# A Minibinder Interface with an Acetyltransferase

The target was an acetyltransferase from *Companilactobacillus paralimentarius*.

Target sequence: MKGAHKMTCQTDLFKLDSRLVDQNQRLLQHLNTGRTCSRETNQLLSEIFGYQLDPTNEIRLPFHTDYGRNIKLGKNIFINCNVTMIDIGTIKIGDDVIIGPDTTLLTTDYSTSKKSQL

Starting binder: MSEIKNIDGFKVLMTYQPMSGKWQFFIVKSDSEISDFKFSGDHEVVVESAKTLEEAEEKAKEIIKEFLQ

All structures and outcomes described here were computed, and none was measured.

## The binder's loop at position 43 and the strands around it

In this model, Q24I, K38N and H43F together appeared to leave the binder worse at binding the target. The binder's Gln24 had packed against target Val97 and Ile98 and hydrogen-bonded to the Ile98 backbone, whereas isoleucine kept only the Val97 contact. Asn38 hardly reached target Thr104, and Phe43 lost histidine's hydrogen bond to target Asp109. Any of these losses may have contributed, and the starting design remained the current lead.

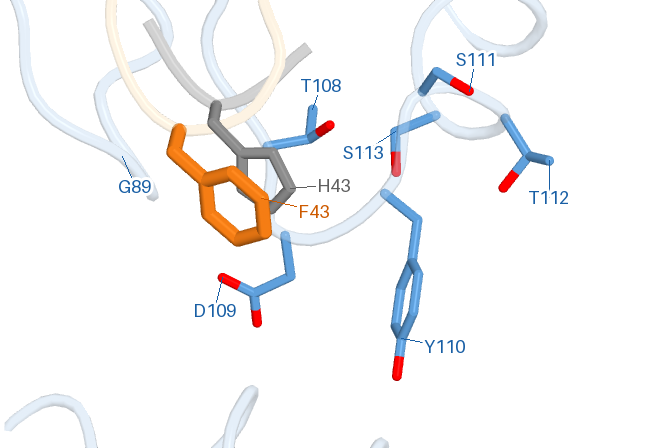
H43F beside target Thr108, Asp109 and Tyr110, with the old side chain gray, the new one orange and target residues blue, as in all close-ups. Each close-up shows one of several predicted models, with close polar atoms joined by dashes; a bond that most other predictions lack is treated as absent in the text.

Following K22R, K38R and H43D, the binder was predicted to bind more strongly, and this variant became the current lead. Its Arg22 kept lysine's salt bridge to target Asp96 and added packing there, while Arg38 still lay against target Thr104. Asp43 gave up histidine's contacts with target Thr108 and Asp109, but the binder's Asp42 took over the Thr108 backbone bond and packed against Tyr110. No single swap could be credited.

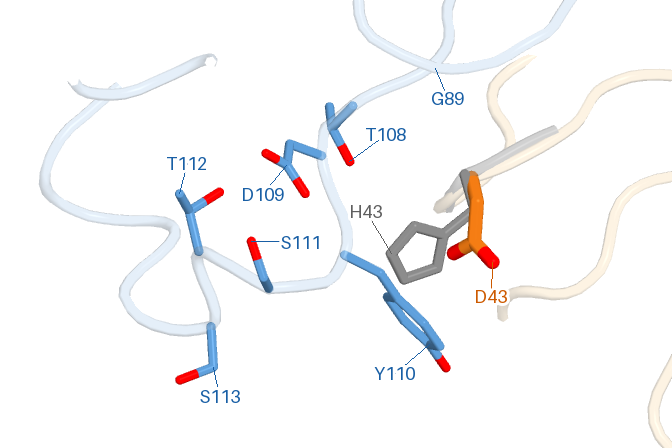
H43D beside target Thr108, Asp109 and Tyr110.

Once G41A, D43G and V47I were introduced, the modelled binder became neither tighter nor weaker, and the swaps were not kept. Its Ile47 extended valine's hydrophobic contacts to target Leu105, and Ala41 gained a backbone bond to target Thr108 as Asp42 lost its own. The binder's Phe26 also left target Ile99, so gains and losses may have cancelled.

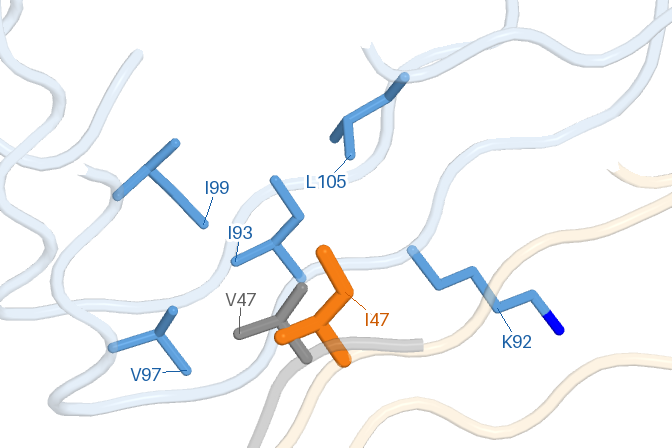
V47I among target Ile93, Val97, Ile99 and Leu105.

## Binder strands along the target's Thr104 and Val97

Modelling F37T with R38Y suggested better binding, and this variant became the current lead. The binder's Thr37 retained phenylalanine's backbone bond to target Thr104, and Tyr38 replaced arginine against the same residue. The bond to target Thr108 moved from Asp42 back to Asp43. A tyrosine ring may cover threonine better than a flexible charged chain does, but the contacts did not clearly explain the gain.

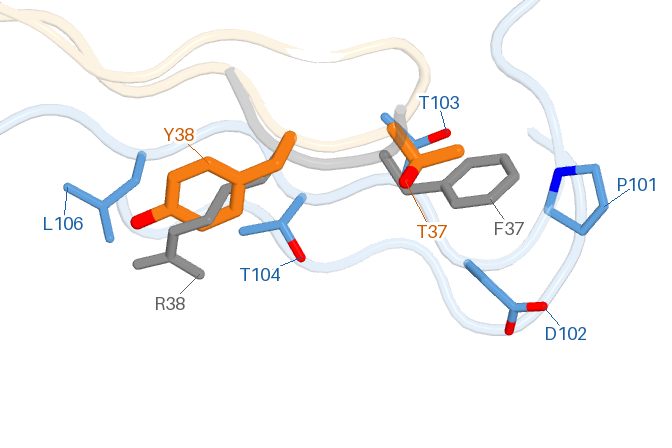
F37T and R38Y near target Thr103, Thr104 and Leu106.

The swaps Q24K, Y38I and D43N appeared, in this model, to leave the binder far worse at binding and were discarded. Its Ile38 made no lasting target contact, and Lys24 kept its hydrogen bond but stopped packing against target Ile98. Asn43 removed a like-charge pairing with target Asp109, yet both it and Gly41 lost their backbone bonds to target Thr108. The interface probably suffered in several places at once.

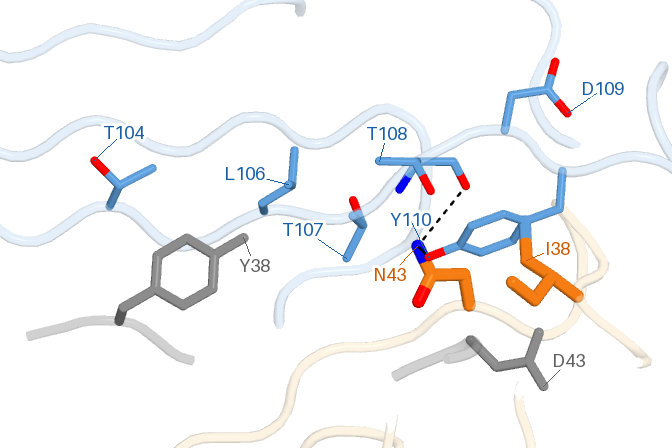
D43N and Y38I near target Thr104, Thr108 and Asp109.

## The binder strand facing the target's Thr90 to Asp96

After E48T, the binder was predicted to bind more weakly, so glutamate stayed. Both side chains only grazed the target near Gly94 and Val97. The binder's neighbouring Val47 lost its packing against target Ile93, however, hinting that a peripheral swap could disturb a hydrophobic contact next door.

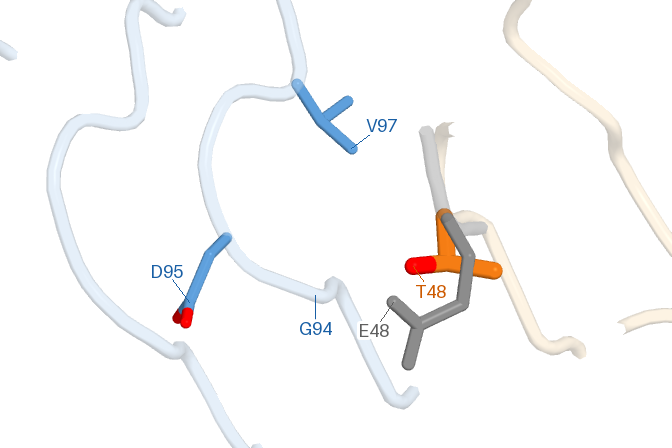
E48T near target Gly94, Asp95 and Val97.

With S49D, the design became a far weaker binder in the prediction, and the current lead stood. Its Ser49 had hydrogen-bonded to the backbone of target Asp95. Aspartate lost that bond and brought a negative charge close to target Asp96, whose salt bridge with the binder's Arg22 disappeared. Repulsion between the carboxylates was a likely cause.

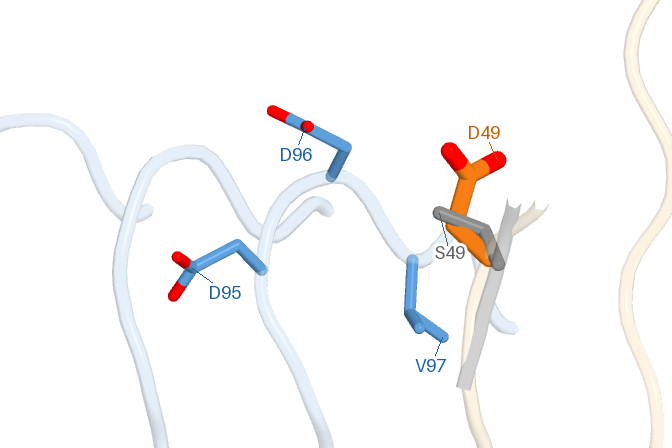
S49D beside target Asp95 and Asp96.

Calculations on Q24N, E44N and V47M suggested much poorer binding, and none was retained. The binder's shorter Asn24 kept the hydrogen bond to target Ile98 but lost glutamine's packing. Asn44 gave up the salt bridge to target Lys92, and Met47 traded target Ile93 and Val97 for Ile99. Ser49 also lost its bond to target Asp95. The blame could not be divided, though Val97 had lost packing from both sides.

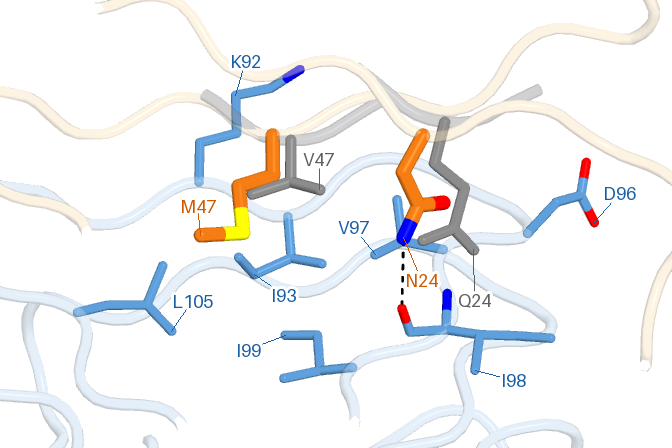
V47M and Q24N around target Ile93, Val97, Ile98 and Ile99.

## Side chains and backbone along the paired strands

In this model, D43G alone left the binder no better or worse at binding, and it was not adopted. Glycine preserved the backbone bonds to target Thr90 and Thr108, while shedding both a hydrogen bond to target Tyr110 and the like-charge pairing with Asp109. This position seemed to work mainly through its backbone.

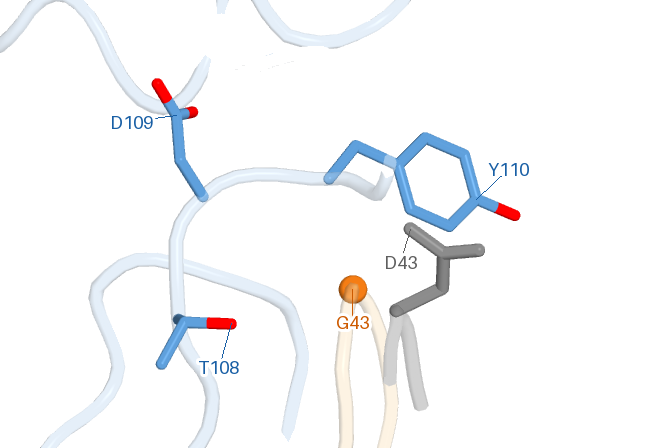
D43G beside target Thr108, Asp109 and Tyr110.

Following R22E, T37N and V46Q, predicted binding was much weaker, and the current lead was unchanged. The binder's Glu22 reversed the charge facing target Asp96 and lost the salt bridge, while Ser49 lost its bond to target Asp95. Asn37 kept its backbone bond, and Gln46 gained packing against target Lys92. The charge reversal was the most plausible cause, although it was not tested alone.

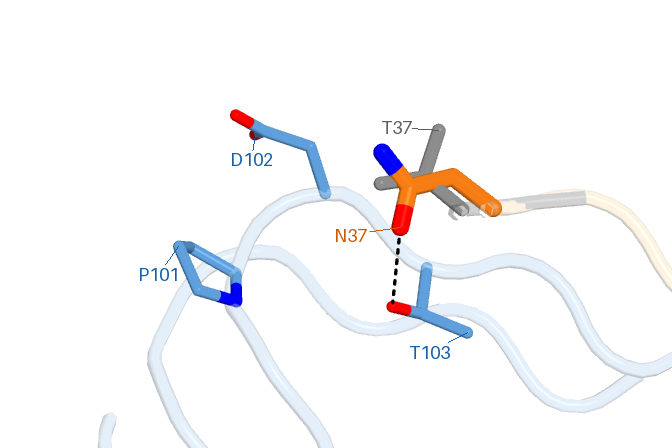
T37N near target Pro101, Asp102 and Thr103.

Once V45I was introduced, the design became a tighter binder in the model and took over as the current lead. Its Ile45 preserved valine's backbone bonds to target Thr90 and Lys92 and its packing against Thr107, and also reached Leu105. The extra carbon probably filled hydrophobic space while keeping the branched shape that suits a strand.

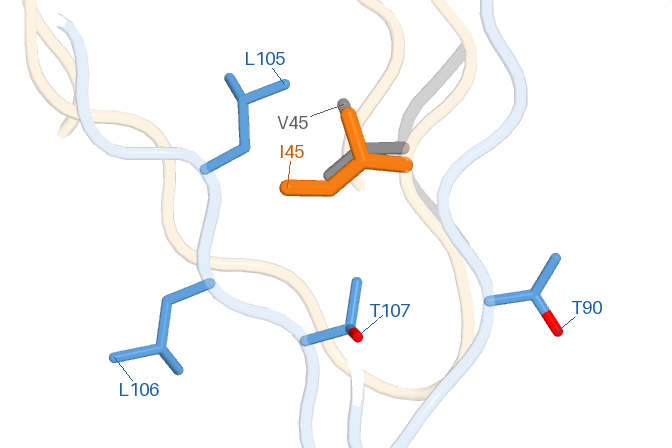
V45I among target Thr90, Leu105 and Thr107.

Modelling V47P suggested far poorer binding, with no reliable placement of the binder on the target, so valine stayed. The binder's Val47 had made backbone bonds to target Lys92 and Gly94 and packed against Ile93 and Val97. Proline lacks an amide hydrogen and restricts the backbone, so it probably broke the strand pairing.

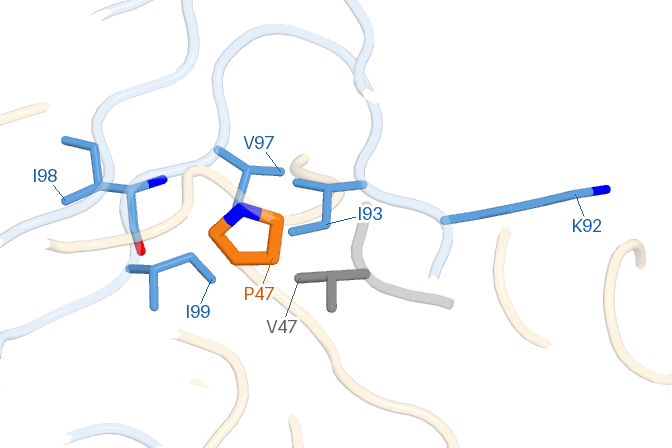
V47P laid onto the earlier design's pose, near target Lys92, Ile93 and Val97.

E44A appeared to leave the modelled binder no better or worse at binding and was not carried forward. Alanine lost glutamate's packing against target Thr90 and Lys92, along with the Lys92 salt bridge. That ion pair evidently added little, perhaps because water competed for its charges.

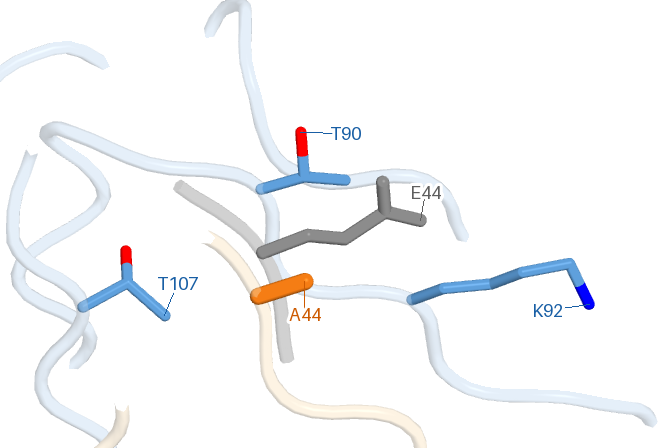
E44A near target Thr90, Lys92 and Thr107.

## The binder strand facing the target's Thr104 to Thr108

After S40A, the binder was expected to bind about as strongly as before, and serine was kept. Alanine packed against target Leu106, which serine had only brushed, but the added contact seemed too small to matter.

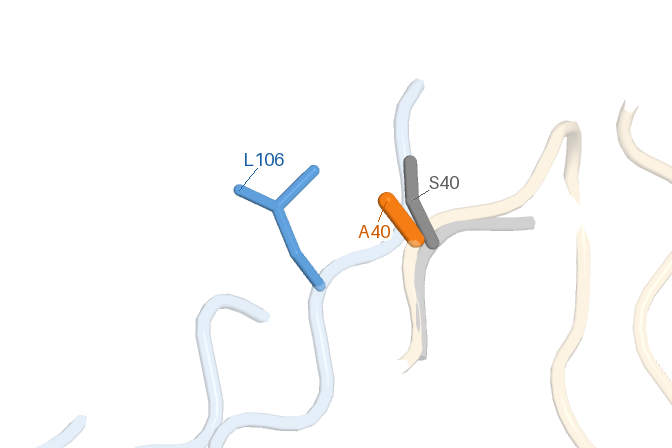
S40A beside target Leu106.

With G41V in place, the design became a weaker binder in the prediction, and glycine stayed. Valine retained the backbone bonds to target Leu106 and Thr108, but the binder's Phe26 and Phe39 lost packing against target Leu105 and Thr103, respectively. Since alanine had been tolerated here alongside other swaps, valine's branched bulk may have shifted the fit.

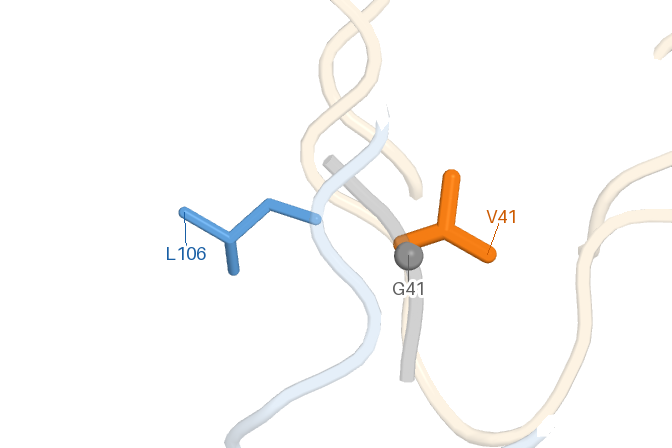
G41V beside target Leu106.

Calculations on T37P with D42P suggested essentially unchanged binding, and the current lead remained. The binder's Pro37 kept the backbone bond to target Thr104, presumably through its carbonyl, and added packing against Asp102 and Thr103. Pro42 made only glancing contacts, as aspartate had, while Phe26 lost target Ile99 and Leu105. Proline seemed acceptable where pairing did not need an amide hydrogen.

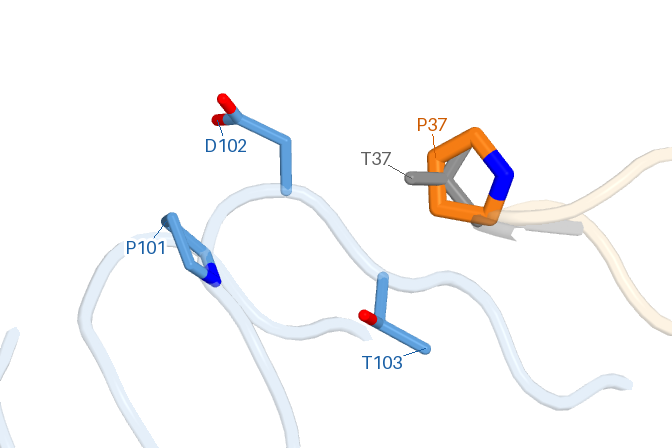
T37P near target Pro101, Asp102 and Thr103.

## What the target asked of a binder

The best design was the V45I variant, which differed from the start by K22R, F37T, K38Y, H43D and V45I. It was predicted to bind far better than the starting design, with a confidently modelled interface.

Final binder: MSEIKNIDGFKVLMTYQPMSGRWQFFIVKSDSEISDTYFSGDDEIVVESAKTLEEAEEKAKEIIKEFLQ

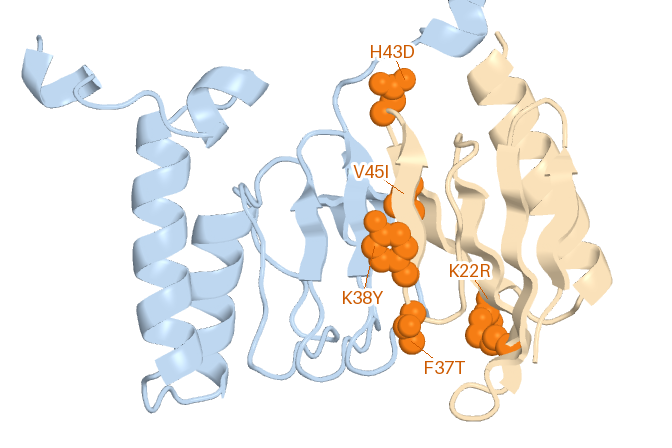
The final complex, with the target pale blue, the binder pale orange and side chains that differ from the start as orange spheres.

The predictions favored a binder that paired its backbone with two target strands: positions 37, 39 and 41 along target Thr104 to Thr108, and 43, 45 and 47 along Thr90 to Gly94. They favored branched hydrophobic side chains between those strands, with isoleucine at 45 reaching target Leu105 and valine at 47 against Ile93 and Val97. The binder's Phe26 and Phe39 added packing on target Leu105, and its Tyr38 covered Thr104.

Near target Asp95 and Asp96, the preferred designs had a positive residue at 22 and serine at 49. They also kept Gln24, which combined packing with a hydrogen bond to target Ile98, although it was never swapped alone. Binder positions 40, 43 and 44 tolerated small replacements. The predictions argued against negative charge near target Asp96, proline at binder position 47, branched bulk at 41 and threonine at 48.